# Substitutions in a minibinder against an ArsC family protein

The binder covers a polar surface of its target, an ArsC family protein, where loops and neighbouring helices present several threonines and arginines. The binder has 77 residues and meets this surface with two helices. All structures and binding outcomes here come from computation, and none is measured.

Target sequence: MRFFGLKTCDTCKKALKALDGQSFDAFDVRADGVNPTDLAAAHGQLGAALMNTRSTTWRGLDEAARDRDPLELLAEHPTLIKRPLIERDGVWTVGWTADVQKTVLEG

Starting binder: SIIIIKLIILIIINKIISIKLKYYYKKAEEDLRRLARSGTSRERIRREDFYDNIYDSLNDPQEDNILIIKKLKKILA

Predicted starting complex, target first:
């Protein structure tokens, strides 16, 4: 299981607390990034849900940038990725809703 | 009918919430633009992460907007 987040993200902190005692690899989306193969796989499953359009990063983009290929934007601006981004056995999820928790914790 | 009046009131309340949310988003963006001109990169990143914690989705989009407004109002008041 791989966990992609930020240390400053409150939702990520909640998820990490719930995952306490499980074995997984944790990554920082800003420092470590998410490689293009993983971004493509996550986007293939999640689509538009992968992009955080509430973020300050999105709000700082102009209209031309917002119309670009989502995979290029996510690679160039990792803070656009919704957090936590979790991969378990090839299944990708974002956020920490009840449905996501069931998928990740029971998977 | 009473049901229709209650629905109209709910629509008005949601519109007021939307207007307040837009106002506080604008204020937060002005704060970030000010830091971009006069602050360090670390200050800007730290402030961006702070706002993003406020903006991040919860389980209910309507509750998320109300919570966002409350948090921004407390900080930017």
């Amino acid at each position: 299981m791989r966990f992609f987040g930020l240390k400053t993200c409150d939702t990520c902190k909640k998820a990490l607390k719930a995952l306490d005692g499980q074995s997984f690899d944790a990554f920082d989306v800003r420092a470590d990034g998410v490689n293009p193969t993983d971004l493509a796989a996550a986007h293939g499953q999640l689509g538009a849900a992968l992009m955080n359009t509430r973020s300050t990063t999105w709000r700082g983009l102009d209209e031309a940038a917002r119309d670009r290929d989502p995979l290029e934007l996510l690679a160039e601006h990792p803070t656009l990725i919704k957090r936590p981004l979790i991969e378990r056995d090839g299944v990708w999820t974002v956020g920490w809703t009840a449905d996501v928790q069931k998928t990740v914790l029971e998977g | 009918s009473i049901i229709i009046i209650k629905l109209i009131i709910l629509i008005i309340i949601n519109k007021i919430i939307s207007i307040k949310l837009k106002y506080y988003y604008k204020k937060a963006e002005e704060d970030l633009r000010r830091l971009a001109r006069s602050g360090t990169s670390r200050e800007r990143i730290r402030r961006e992460d702070f706002y993003d914690n406020i903006y991040d989705s919860l389980n209910d989009p309507q509750e998320d907007n109300i919570l966002i407004i409350k948090k921004l109002k407390k900080i930017l008041a």

Each candidate is built on and compared with the parent, the best design so far.

## Y25->G, E29->K and D56->N

On binder helix 1, Y25 packs against and hydrogen-bonds to target R59, which E29 grazes. On helix 2, D56 lightly touches target C9, T11, N52, R54 and R83. The predicted verdict is a loss. No reliable pose emerges. Removing a ring and two negative charges near arginines may hurt, but the effects cannot be separated.

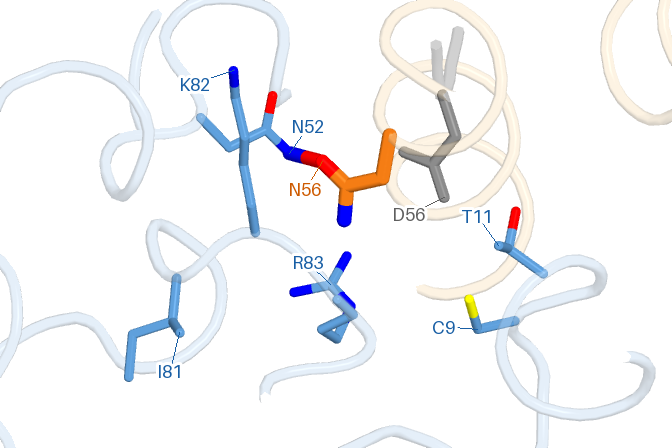
D56->N near target C9, T11, N52 and R83, with the old side chain gray, the new one orange and target residues blue. These views use one predicted model apiece and draw its polar contacts as dashes; the text follows the consensus of the predictions, so the two can differ.

## N53->K

Binder N53, on helix 2, hydrogen-bonds to the backbone of target T8 and D10 and rests against C9 and D10. Lysine makes predicted binding weaker. Its placement is uncertain, but a long amine probably cannot reproduce the short amide's backbone bonds.

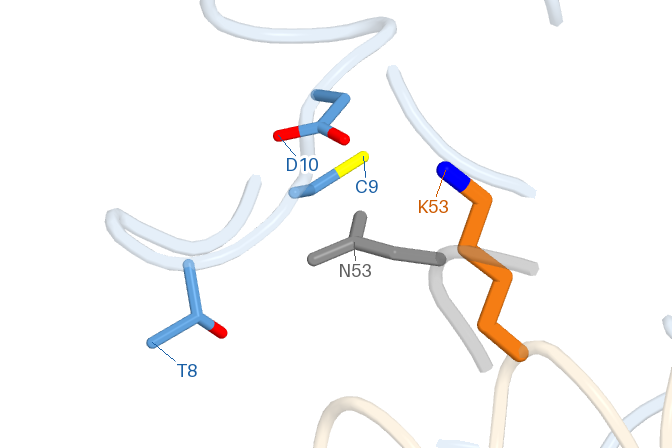
N53->K laid onto the parent's pose, beside target T8, C9 and D10.

## D60->T

Binder D60, on helix 2, has no lasting target contact. Set against the parent, the variant is predicted to be a stronger binder. Threonine makes no lasting contact either, so the contacts leave the gain unexplained. This candidate becomes the parent.

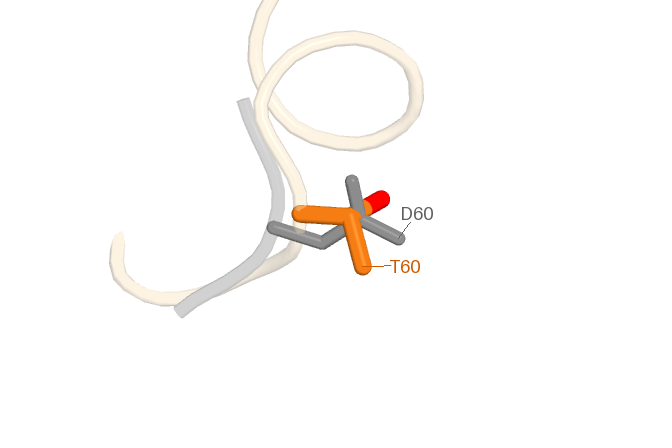
D60->T, with the old binder laid onto the new pose and no target residue close enough to draw.

## P61->Q

Binder P61, also on helix 2, brushes target R54. The variant probably binds better, according to the prediction, and is carried forward. Glutamine has no steady contact, but binder D56 gains a salt bridge to target R83, and binder N59 now packs against and hydrogen-bonds to R54. Binder Y25 loses its hydrogen bond to R59, and Y55 its packing on R54. Removing proline may let the helix settle differently.

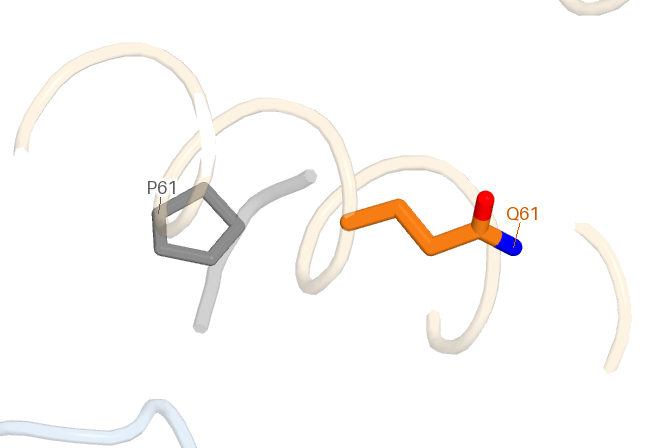
P61->Q, with the old binder laid onto the new pose and no target residue within drawing range.

## N59->T

Binder N59 holds target R54 by packing and a hydrogen bond. With threonine, the modelled complex seems about as tightly bound. The packing survives and the hydrogen bond goes, suggesting that this bond adds little. The parent is unchanged.

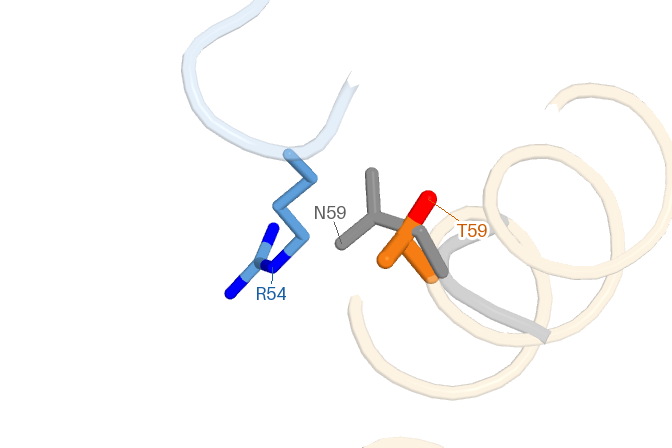
N59->T beside target R54.

## Y25->M, E48->D and D52->N

Binder Y25 lies against target R59, and E48, on helix 2, against T56. Binder D52 packs on target S55 and T56 and hydrogen-bonds to T56, including its backbone. Predicted binding strength is far lower than the parent's. No dependable pose is found. Altering both T56 partners may be costly, though no single substitution can be blamed.

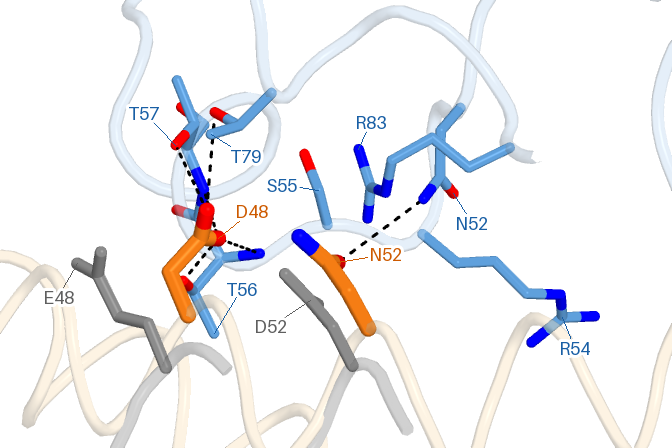
D52->N and E48->D near target S55, T56, T57 and R83.

## E29->R, D52->N and E63->R

Binder E29 has no steady contact, D52 grips target S55 and T56, and E63 rests on target T97. The computed verdict is a large loss. The pose is again unresolved. Three acids disappear and two arginines arrive, which plausibly suits this arginine-rich surface poorly. D52->N recurs here but is not isolated.

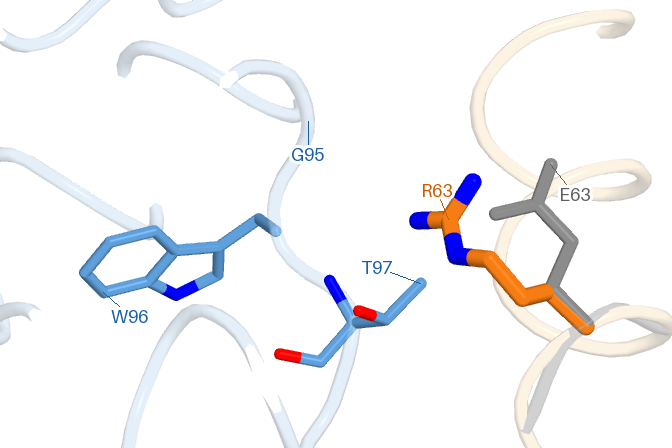
E63->R laid onto the parent's pose, near target G95, W96 and T97.

## L67->S

Binder L67, further along helix 2, packs against target D99. Serine makes modelled binding stronger. It hydrogen-bonds to D99, and a hydroxyl is likely a better neighbour for a carboxylate than a hydrocarbon is. The substitution joins the parent.

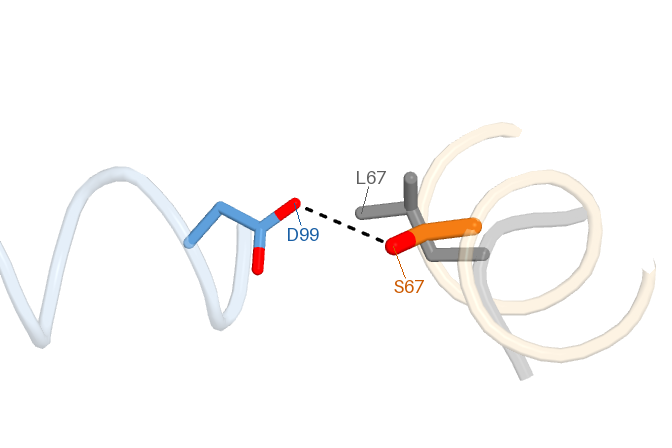
L67->S beside target D99.

## Y25->S

Binder Y25 packs against target R59. Compared with the parent, the variant is expected to be a weaker binder. Serine hardly reaches R59, so the ring's broad contact with the arginine appears useful even without its hydrogen bond.

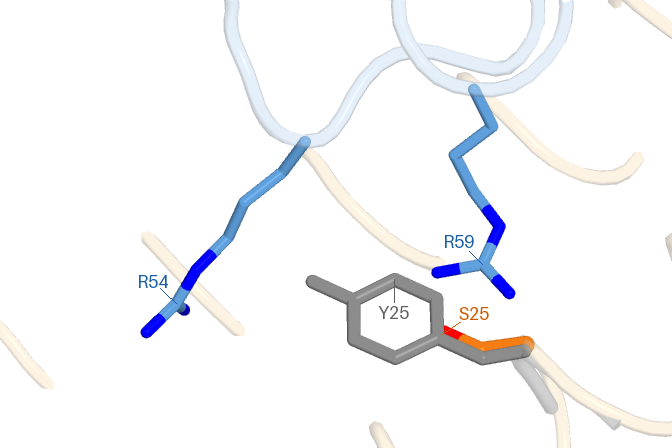
Y25->S near target R54 and R59.

## I45->T, D49->Y and S67->G

On binder helix 2, I45 skims target R30, and S67 hydrogen-bonds to D99. Binder D49 forms a salt bridge with R30 and both packs against and hydrogen-bonds to target T8. The prediction is that this variant binds much worse. Binder T45 and G67 make no steady contacts. Y49 retains the T8 packing but loses that hydrogen bond, and offers R30 only a neutral hydrogen bond. Any of these losses could contribute.

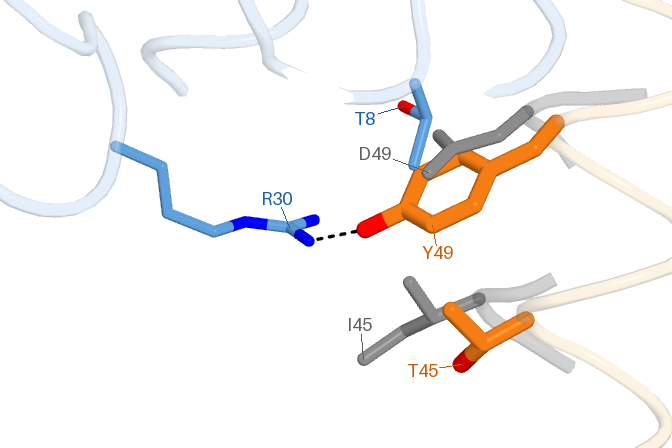
D49->Y and I45->T near target T8 and R30.

## D49->Y

This candidate changes only binder D49, the link between target T8 and R30. The modelled complex seems far more loosely bound. Tyrosine again packs on T8 and hydrogen-bonds to R30, and a new salt bridge from binder K71 to target D99 does not compensate. This substitution alone suffices for a large loss, probably because both the charge pair and the T8 hydrogen bond go.

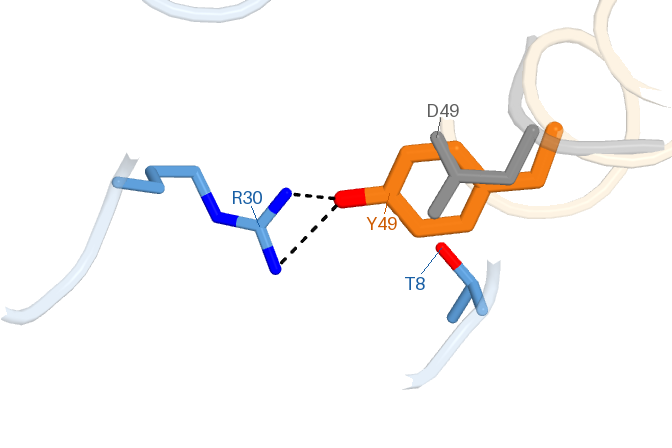
D49->Y between target T8 and R30.

## D52->H

Binder D52 sits against target S55 and T56, hydrogen-bonding to the latter. Computed binding strength falls far below the parent's. Histidine keeps the S55 contact and hydrogen-bonds to target R83, but lets go of T56. Binder E48 trades its T56 packing for hydrogen bonds to T56 and T57. The compact carboxylate's hold on T56 appears hard to replace.

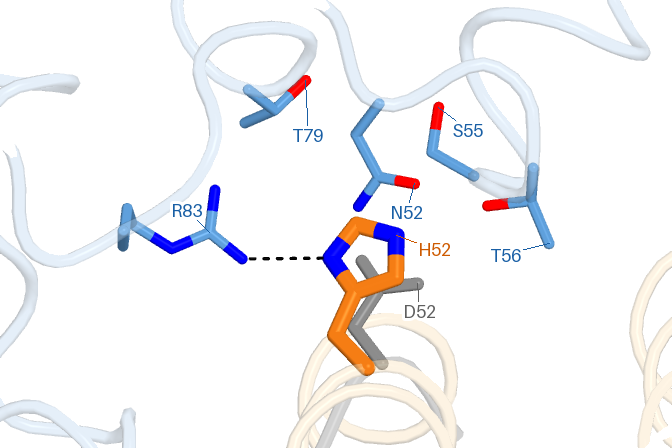
D52->H among target S55, T56 and R83.

## E48->V, D52->T and N53->D

Binder E48 and D52 both contact target T56, while N53 bonds to the backbone of target T8 and D10. The predicted verdict is a heavy loss. No trustworthy pose results. Aspartate at 53 lacks the amide's hydrogen-bond donor and could repel target D10, but the other two substitutions may matter as much.

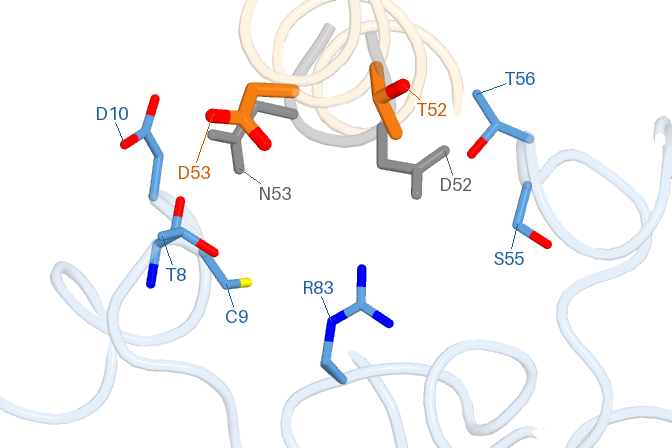
D52->T and N53->D laid onto the parent's pose, near target T8, C9, D10, S55 and T56.

## D49->S

Binder D49 engages target T8 and pairs with R30. Serine makes predicted binding weaker. It preserves the T8 hydrogen bond but loses the packing and salt bridge, and binder N53 slips off target C9. The loss is milder than with tyrosine, suggesting that small size or the retained bond helps without replacing the charge.

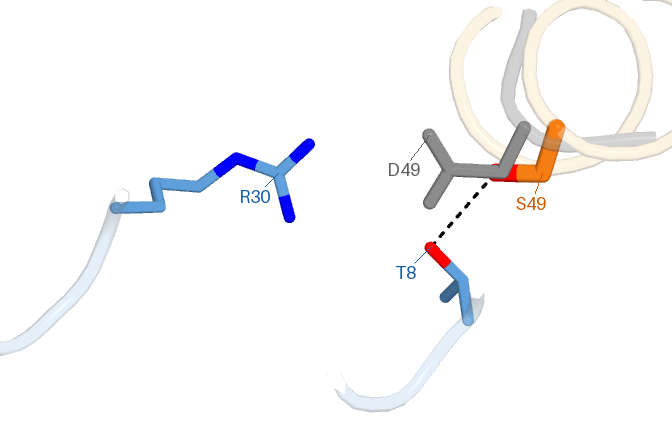
D49->S near target T8 and R30.

## E48->L

Binder E48 packs against target T56. Set against the parent, the variant is computed to be a much weaker binder. Leucine still packs there, but binder D52 loses its own packing on T56. The contacts only partly explain so large a drop, and the position may need a polar tip.

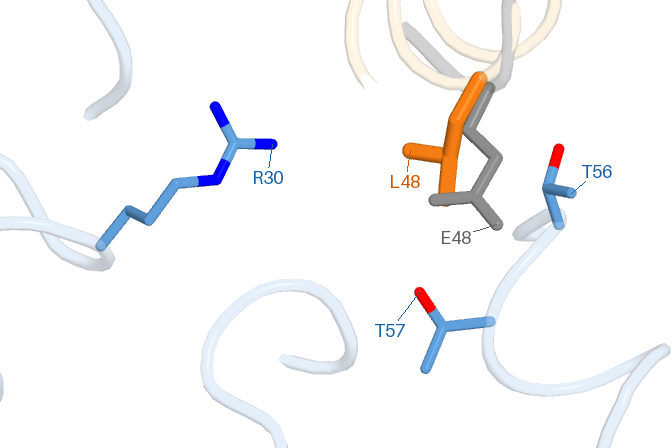
E48->L near target R30, T56 and T57.

## E29->D, E48->Q and L58->I

Binder E29 and L58 lack steady target contacts, while E48 rests on target T56. The variant is predicted to bind better and becomes the parent. Binder D29 forms a salt bridge with target R59, and Q48 keeps the T56 packing. Binder I58 grazes target R54, against which L21 and Y55 now pack. No one substitution can take the credit, but position 48 apparently does not require a charge in this combination.

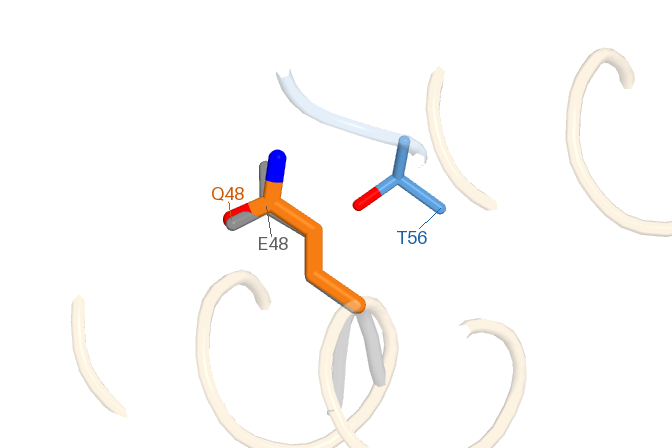
E48->Q beside target T56.

## D49->W

Binder D49 still bridges target T8 and R30. With tryptophan, the predicted complex seems far more loosely bound. The pose is undetermined, but a bulky, uncharged ring probably fits poorly here, consistent with the preference for aspartate over tyrosine and serine.

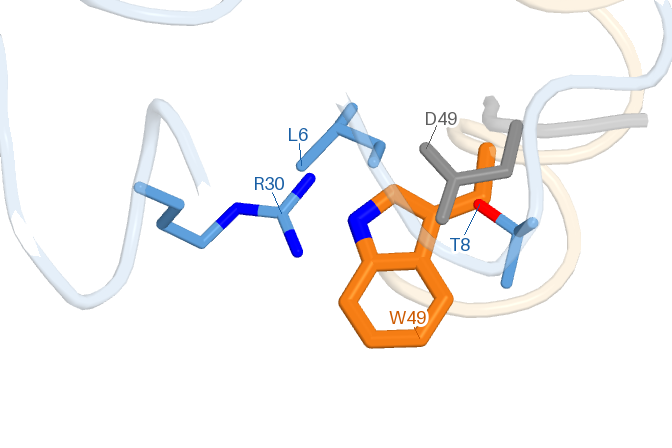
D49->W near target L6, T8 and R30.

## The resulting design

The best design carries E29->D, E48->Q, L58->I, D60->T, P61->Q and L67->S. It is predicted to bind far better than the start, with a confidently modelled interface.

Final binder: SIIIIKLIILIIINKIISIKLKYYYKKADEDLRRLARSGTSRERIRRQDFYDNIYDSINTQQEDNISIIKKLKKILA

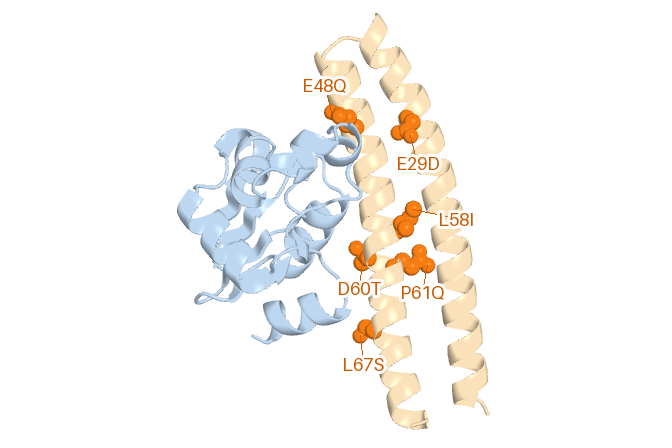
The whole final complex, with the target pale blue, the binder pale orange and side chains that differ from the start as orange spheres.

## What this target wants

The predictions favor a core of short polar side chains on binder helix 2: aspartate at 49 for target T8 and R30, aspartate at 52 for S55 and T56, and asparagine at 53 for the backbone of T8 and D10. Binder position 48 appears to suit a long polar residue, glutamate or glutamine, against T56.

Around this core, the predictions favor an aromatic ring at binder 25 against target R59 and a small hydroxyl at 67 for D99. In the final model, binder D29 and D56 also pair with target R59 and R83, binder L21, Y55 and Q62 meet R54, and binder T60, E63 and D64 rest on T97, though these contacts are not individually tested. Threonine at 60 and glutamine in place of proline at 61 are also favored, perhaps indirectly.

The predictions argue against bulky rings or loss of charge at binder 49, histidine at 52, lysine at 53, leucine at 48 and serine at 25. Swapping acids for basic residues near the target's arginines also looks unfavorable, although that evidence comes only from combined substitutions.